A surface that mixes greasy side chains with charged ones poses a chemical problem: a binder must cover the first without leaving the second stranded away from water. Our site, on a BLUF domain protein from Hyphomicrobiales, spreads such a mixture across helix, strand and loop. Every structure and outcome here is computed rather than measured, inferred from how a model rates the interface.

The target: MQAELFRVLYVSRNRIAGGLDSLSSEIADILATSRAHNEREGITGALIFNSGFFAQVLEGPRSAVEAVFEAIQQDRRHSDIQVLLAGPIAVRAFPNWAMAHVGQSPRHQHALAWLQAETGFHAGHLVGERLYTIVMEMAYAQETDDVA

The starting 94-residue minibinder: MLSFDLEIVEYDPNHVDVRIRFRDDDDGRENVLWVFVRIKPSDSDDEIARRILKKLRKLLKGRFDHLSDDEIDELLREIRDELLKELAKHRRRR

Structure prediction before any mutation:
Amino acid sequence: MQAELFRVLYVSRNRIAGGLDSLSSEIADILATSRAHNEREGITGALIFNSGFFAQVLEGPRSAVEAVFEAIQQDRRHSDIQVLLAGPIAVRAFPNWAMAHVGQSPRHQHALAWLQAETGFHAGHLVGERLYTIVMEMAYAQETDDVA
Amino acid sequence: MLSFDLEIVEYDPNHVDVRIRFRDDDDGRENVLWVFVRIKPSDSDDEIARRILKKLRKLLKGRFDHLSDDEIDELLREIRDELLKELAKHRRRR
Repeated sequence: MQAELFRVLYVSRNRIAGGLDSLSSEIADILATSRAHNEREGITGALIFNSGFFAQVLEGPRSAVEAVFEAIQQDRRHSDIQVLLAGPIAVRAFPNWAMAHVGQSPRHQHALAWLQAETGFHAGHLVGERLYTIVMEMAYAQETDDVA
Repeated sequence: MLSFDLEIVEYDPNHVDVRIRFRDDDDGRENVLWVFVRIKPSDSDDEIARRILKKLRKLLKGRFDHLSDDEIDELLREIRDELLKELAKHRRRR
């Protein structure tokens, strides 16, 4: 399934209501569902939650990514989706993850707090290629820490 | 009532990508939807628009479940008119 790979990177506003327990439960459900579906469809990627926003990368066969993205757009747990990158790619950045969950380690939480404090928030201050690189680097950094 | 802005973000011989921003006139909240369709160079603007509107109908029903079918139909009619204008512009630029 390498003949035509497609990438979507989007940011969106969190709409999950309730306290920290409800938010954590919903994110765990999103990850479990995404991982199961993505393994079946040959999709890889990463999810980050920061400052009330989601960022997500999806990579895979174009038809599979498009179908998942249609379902994602109907999900009311987020809104105001802004696609920062969409197009063909030659290689996957996240080949080992059906859906990496980045930004959870103490190192990444500290780095995200800095970024959040520096900019106030968000997607208007980030270019898609830069965010893509940051998310990729976080995923690999987390994998190295976890393996140790 | 929803108003909208439409942009063709990408148009090449095999794909059309469209972004549509909807604004709720009552509270000013926005929702952005994206439609990606495959095309062939031989496809007419009408056929391309039909594919885009078919996907958009599904997205609208999923995103705005408070809209009746009649309201969605009226909105899609307005979107179709604007989409055909935009497709014609991009086809002429080639």

Initially, binder W34 and F36 pack against target F69, while binder charges pair with target R62, E70 and R76. Each round alters the working design, the best so far.

## Round 1: H15D and W34N

Predicted binding with H15D and W34N is essentially unaltered. Binder position 15 trades a hydrogen bond and packing with target R62 for a salt bridge. On the binder's third strand, N34 gives up tryptophan's packing on target F69 but adds hydrogen bonds to target Q73 and the I81 backbone. Gains and losses may cancel, and neither swap is kept.

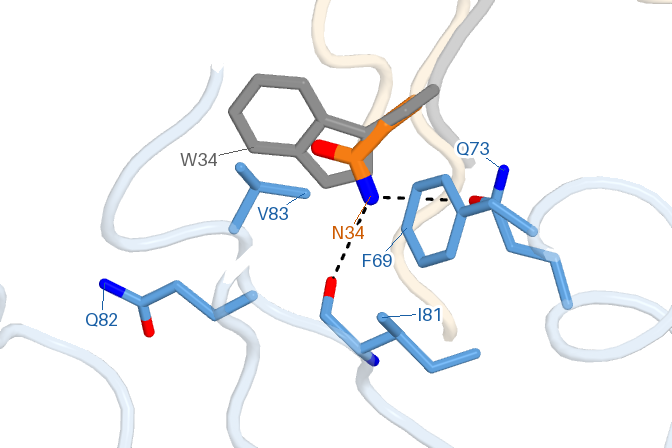
W34N near target F69, Q73 and V83, with the old side chain gray, the new one orange and target residues blue. Each close-up shows one of several predicted models, with close polar atoms joined by dashes; the discussion ignores those that don't recur across predictions.

## Round 2: E30N and L59I

Binding-wise, the E30N and L59I variant is computed to be about unchanged. Binder N30 gains a backbone hydrogen bond with target D80, which glutamate only grazed. In the binder's first helix, I59 keeps target Q74 and exchanges E70 for Q73. The starting design stays.

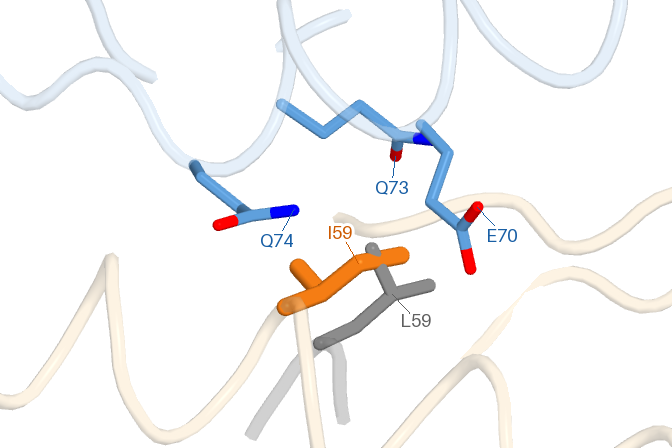
L59I beside target E70, Q73 and Q74.

## Round 3: D17E and F36Q

For D17E with F36Q, predicted binding worsens sharply, and no reliable pose emerges. Binder D17 had paired with target R62, and binder F36 had nestled against target F6, E66 and F69. A polar amide plausibly covers that aromatic patch poorly, though the longer acid may share the blame.

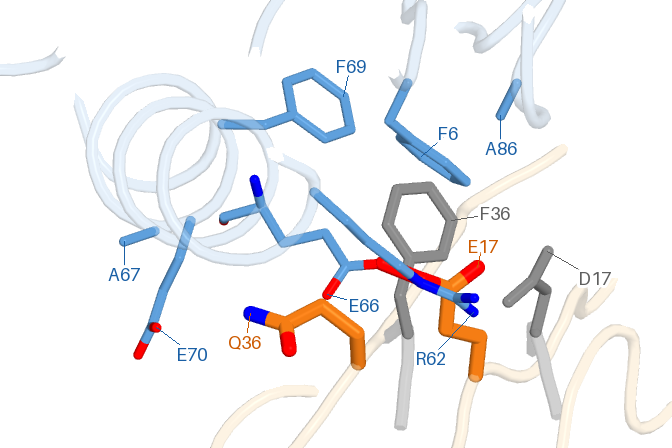
F36Q and D17E near target F6, R62, E66 and F69.

## Round 4: E30N and W34A

Provided E30N and W34A are present, the binder's hold is expected to tighten greatly. Binder A34 loses the packing on target F69 but retains the backbone hydrogen bond to Q73. The pose shifts, and binder N31 now bonds to the backbone of target D80 and I81, while N30 makes only light contact.

Shedding a bulky ring and a charge near target D80 may let the strands settle together. E30N brought no gain alongside L59I, but neither swap is tested alone. Both enter the working design.

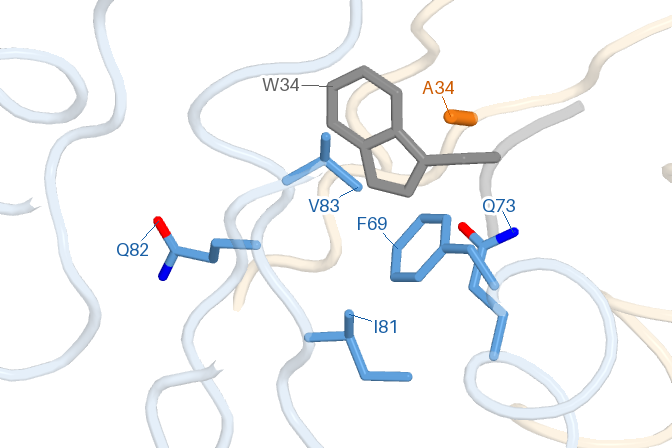
W34A facing target F69, Q73, I81 and V83.

## Round 5: E10K and K61N

With E10K and K61N, modelled association is strongly disfavored relative to the working design. Binder E10, on the first strand, loses its salt bridge to target R62, and lysine finds no lasting partner. Binder position 61 has no stable contact either way, so charge reversal is the likelier cause.

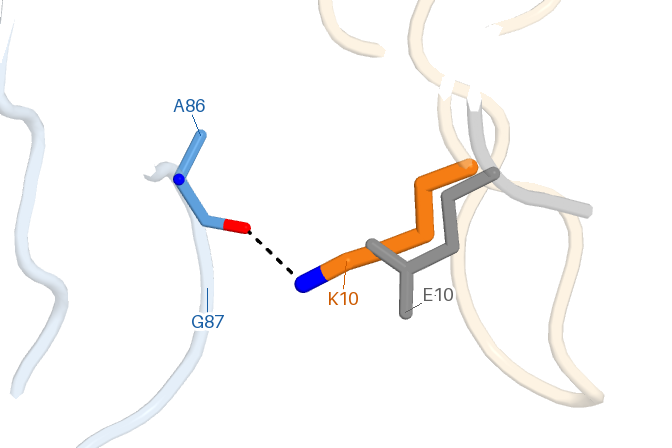
E10K near target A86 and G87, with the old binder laid onto the new pose.

## Round 6: N30S and V32P

Computed for N30S and V32P: much weaker binding, without a dependable pose. Binder N30 only brushed the target, but V32 paired backbone to backbone with target I81 and V83. Proline lacks the amide hydrogen such pairing uses, making it the natural suspect.

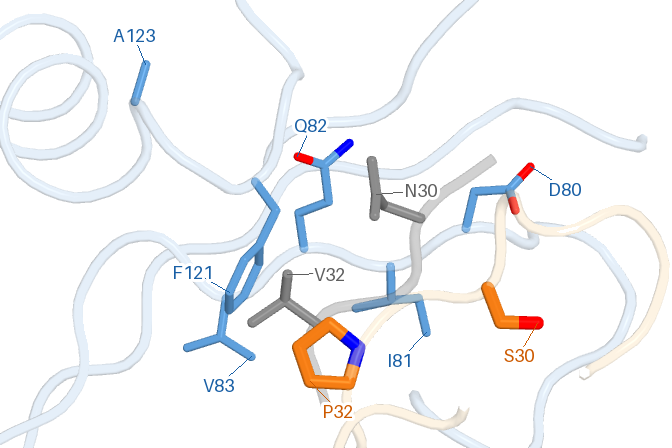
V32P and N30S along target D80, I81, Q82 and V83.

## Round 7: R29Y and K58M

The R29Y and K58M variant is heavily impaired in predicted binding. Binder R29, despite lying near target R13 and R15, packed and formed a salt bridge with target D80; tyrosine does neither. Binder M58 barely reaches target Q74, where lysine packed. Either loss could matter.

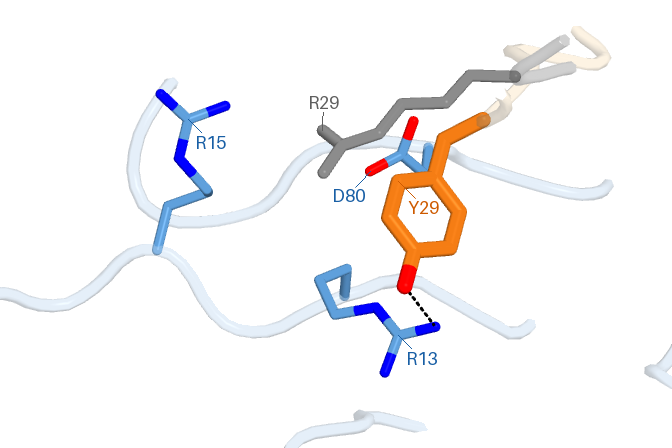
R29Y near target R13, R15 and D80.

## Round 8: R21M and N31Q

For R21M with N31Q, predicted binding holds. Binder M21 finds new packing on target F121. Binder Q31 still packs on target D80 and bonds to the I81 backbone, but loses the hydrogen bond to D80. The trade appears even, and neither swap is adopted.

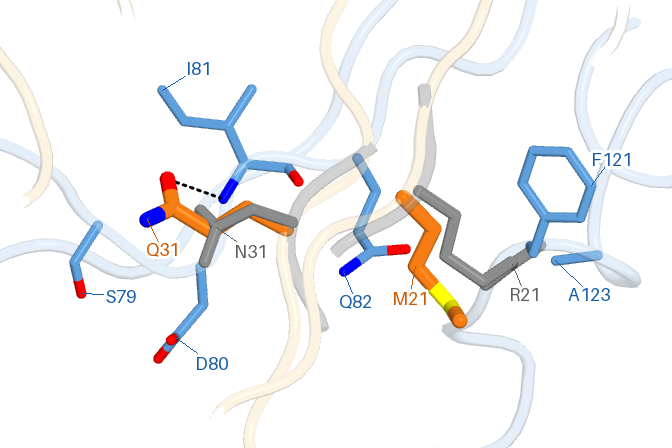
N31Q and R21M near target D80, I81 and F121.

## Round 9: R19I and H66Y

Given R19I and H66Y, the hold is expected to loosen severely, and the model cannot place the binder confidently. Binder R19, on the second strand, only skimmed target V83 and A86, and the binder's loop residue H66 had no persistent partner. These contacts do not explain the loss.

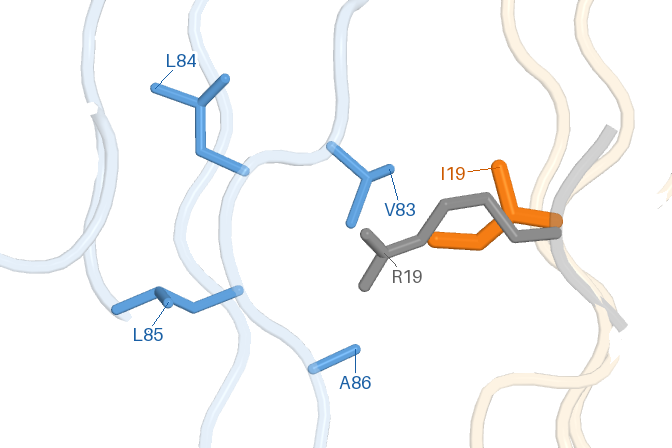
R19I beside target V83, L84, L85 and A86.

## Round 10: D17R and R21A

With D17R and R21A, modelled association is disfavored. Binder D17 formed a salt bridge with target R62, albeit near the like-charged E66; arginine instead packs on target A86. Binder position 21 has no regular contact before or after, suggesting that the change at 17 is responsible.

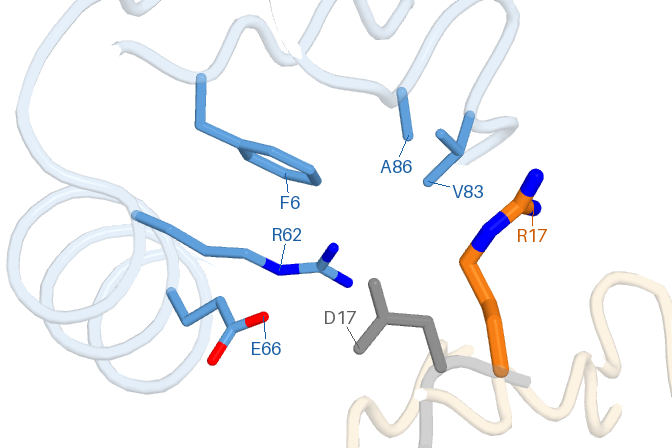
D17R among target R62, E66 and A86.

## Round 11: R19V and V32L

Computed for R19V and V32L: far weaker binding, with no trustworthy pose. Binder V32 had packed on target Q82 while pairing with the target strand. Leucine favors strand geometry less than valine and might disturb that fit, but replacing binder R19 could also contribute.

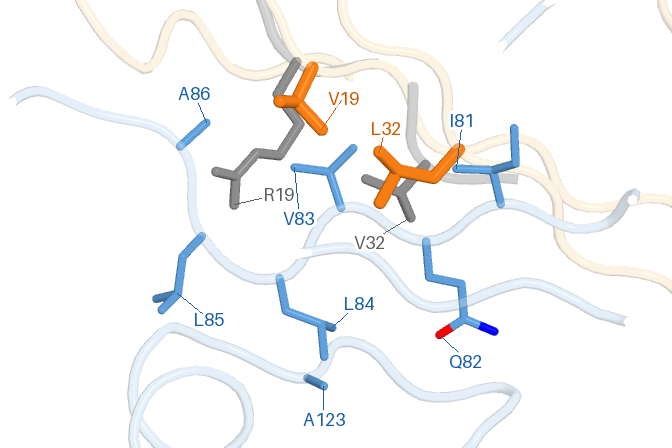
V32L and R19V along target I81, Q82, V83 and A86.

## Round 12: E7K and R63Q

Binding-wise, the E7K and R63Q variant is predicted to improve. Binder Q63, like the arginine, bonds to the backbone of target Q73, D75 and H78 and packs on I81, so those contacts need no positive charge. Binder position 7 has no settled contact in either form. Binder R19 gains a hydrogen bond to the target A86 backbone, but the swapped residues' own contacts leave the improvement unexplained. Both swaps join the working design.

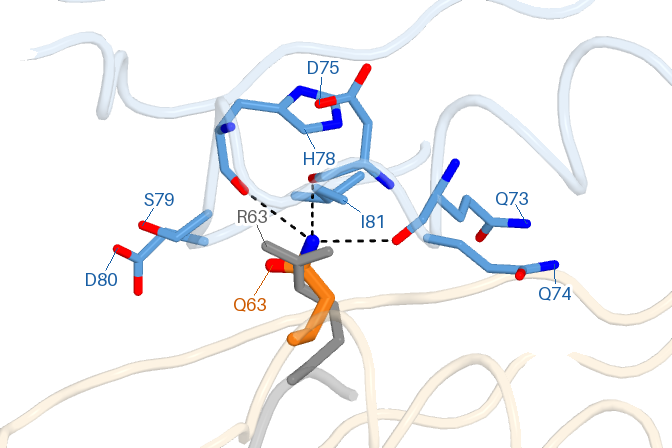
R63Q beside target Q73, D75, H78 and I81.

## Round 13: D17R and V32T

For D17R with V32T, predicted binding worsens greatly. Binder D17 has no steady partner in this working design, and arginine merely grazes target A86. Binder T32 loses the backbone pairing with target I81 and V83. Threonine resembles valine in shape, so its polarity may be at fault, though D17R confounds the comparison.

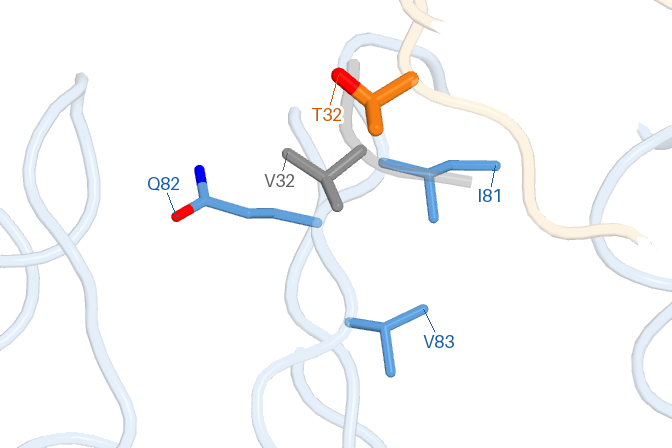
V32T against target I81, Q82 and V83.

## Round 14: D17R and N30D

Provided D17R and N30D are present, the hold is expected to loosen greatly. Binder R17 packs on target A86, while D30 loses asparagine's backbone hydrogen bonds with target D80 and Q82. Repulsion from target D80 is plausible, but D17R has accompanied a loss each time.

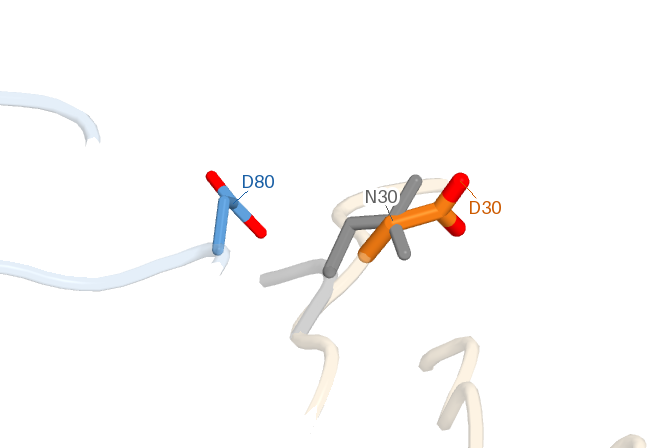
N30D near target D80, with the old binder laid onto the new pose.

## Round 15: N30V and R38A

With N30V and R38A, modelled association is on par with the working design. Binder V30 also loses those backbone bonds, suggesting they are dispensable, while binder R29 gains a salt bridge to target D80. Binder A38 gives up only glancing contact with target R62 and S63. Neither swap is retained.

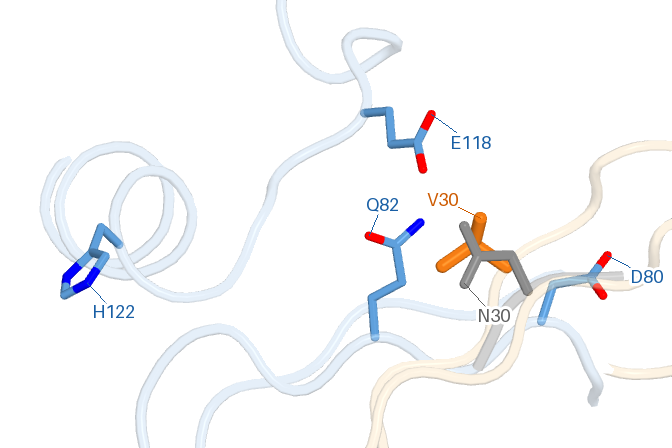
N30V near target D80 and Q82.

## Round 16: R19L and N30I

Computed for R19L and N30I: roughly unaltered binding. Binder L19 keeps the packing on target V83 without the hydrogen bond to A86, and binder I30 replaces backbone bonds with packing on target Q82. Both positions apparently tolerate some nonpolar side chains. The working design stands.

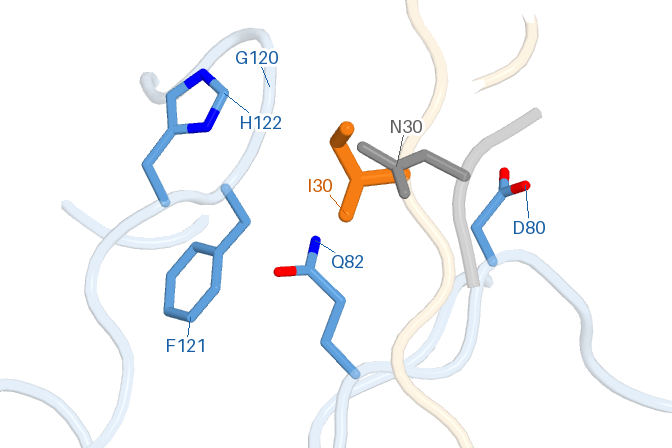
N30I near target D80, Q82 and F121.

## What the target asks for

The best design comes from round 12 and carries E7K, E30N, W34A and R63Q. Its interface is confidently modelled, and its predicted binding far exceeds that of the start.

Its sequence: MLSFDLKIVEYDPNHVDVRIRFRDDDDGRNNVLAVFVRIKPSDSDDEIARRILKKLRKLLKGQFDHLSDDEIDELLREIRDELLKELAKHRRRR

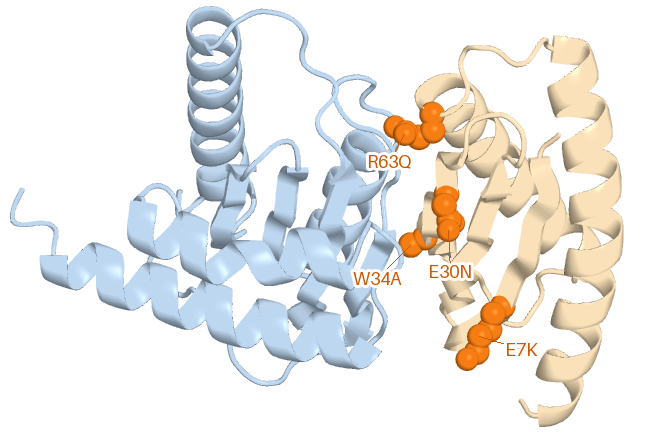
The whole final complex, with the target pale blue, the binder pale orange and side chains that differ from the start as orange spheres.

The predictions favor a binder strand laid along target D80 to V83, with valine at binder position 32, an amide at 31, and a small residue at 34 alongside a neutral one at 30. They favor binder F36 on target F6 and F69, and glutamine or arginine at binder 63 to reach the backbone of target Q73, D75 and H78. Complementary charges flank this core: binder E10 by target R62, binder R29 by target D80, and binder K55 by target E70.

They disfavor proline, leucine or threonine at binder 32, glutamine at 36, positive charge at 10 or 17, aspartate or serine at 30, tyrosine at 29, and valine or isoleucine at 19. Because every swap came with a partner, each of these preferences remains an inference.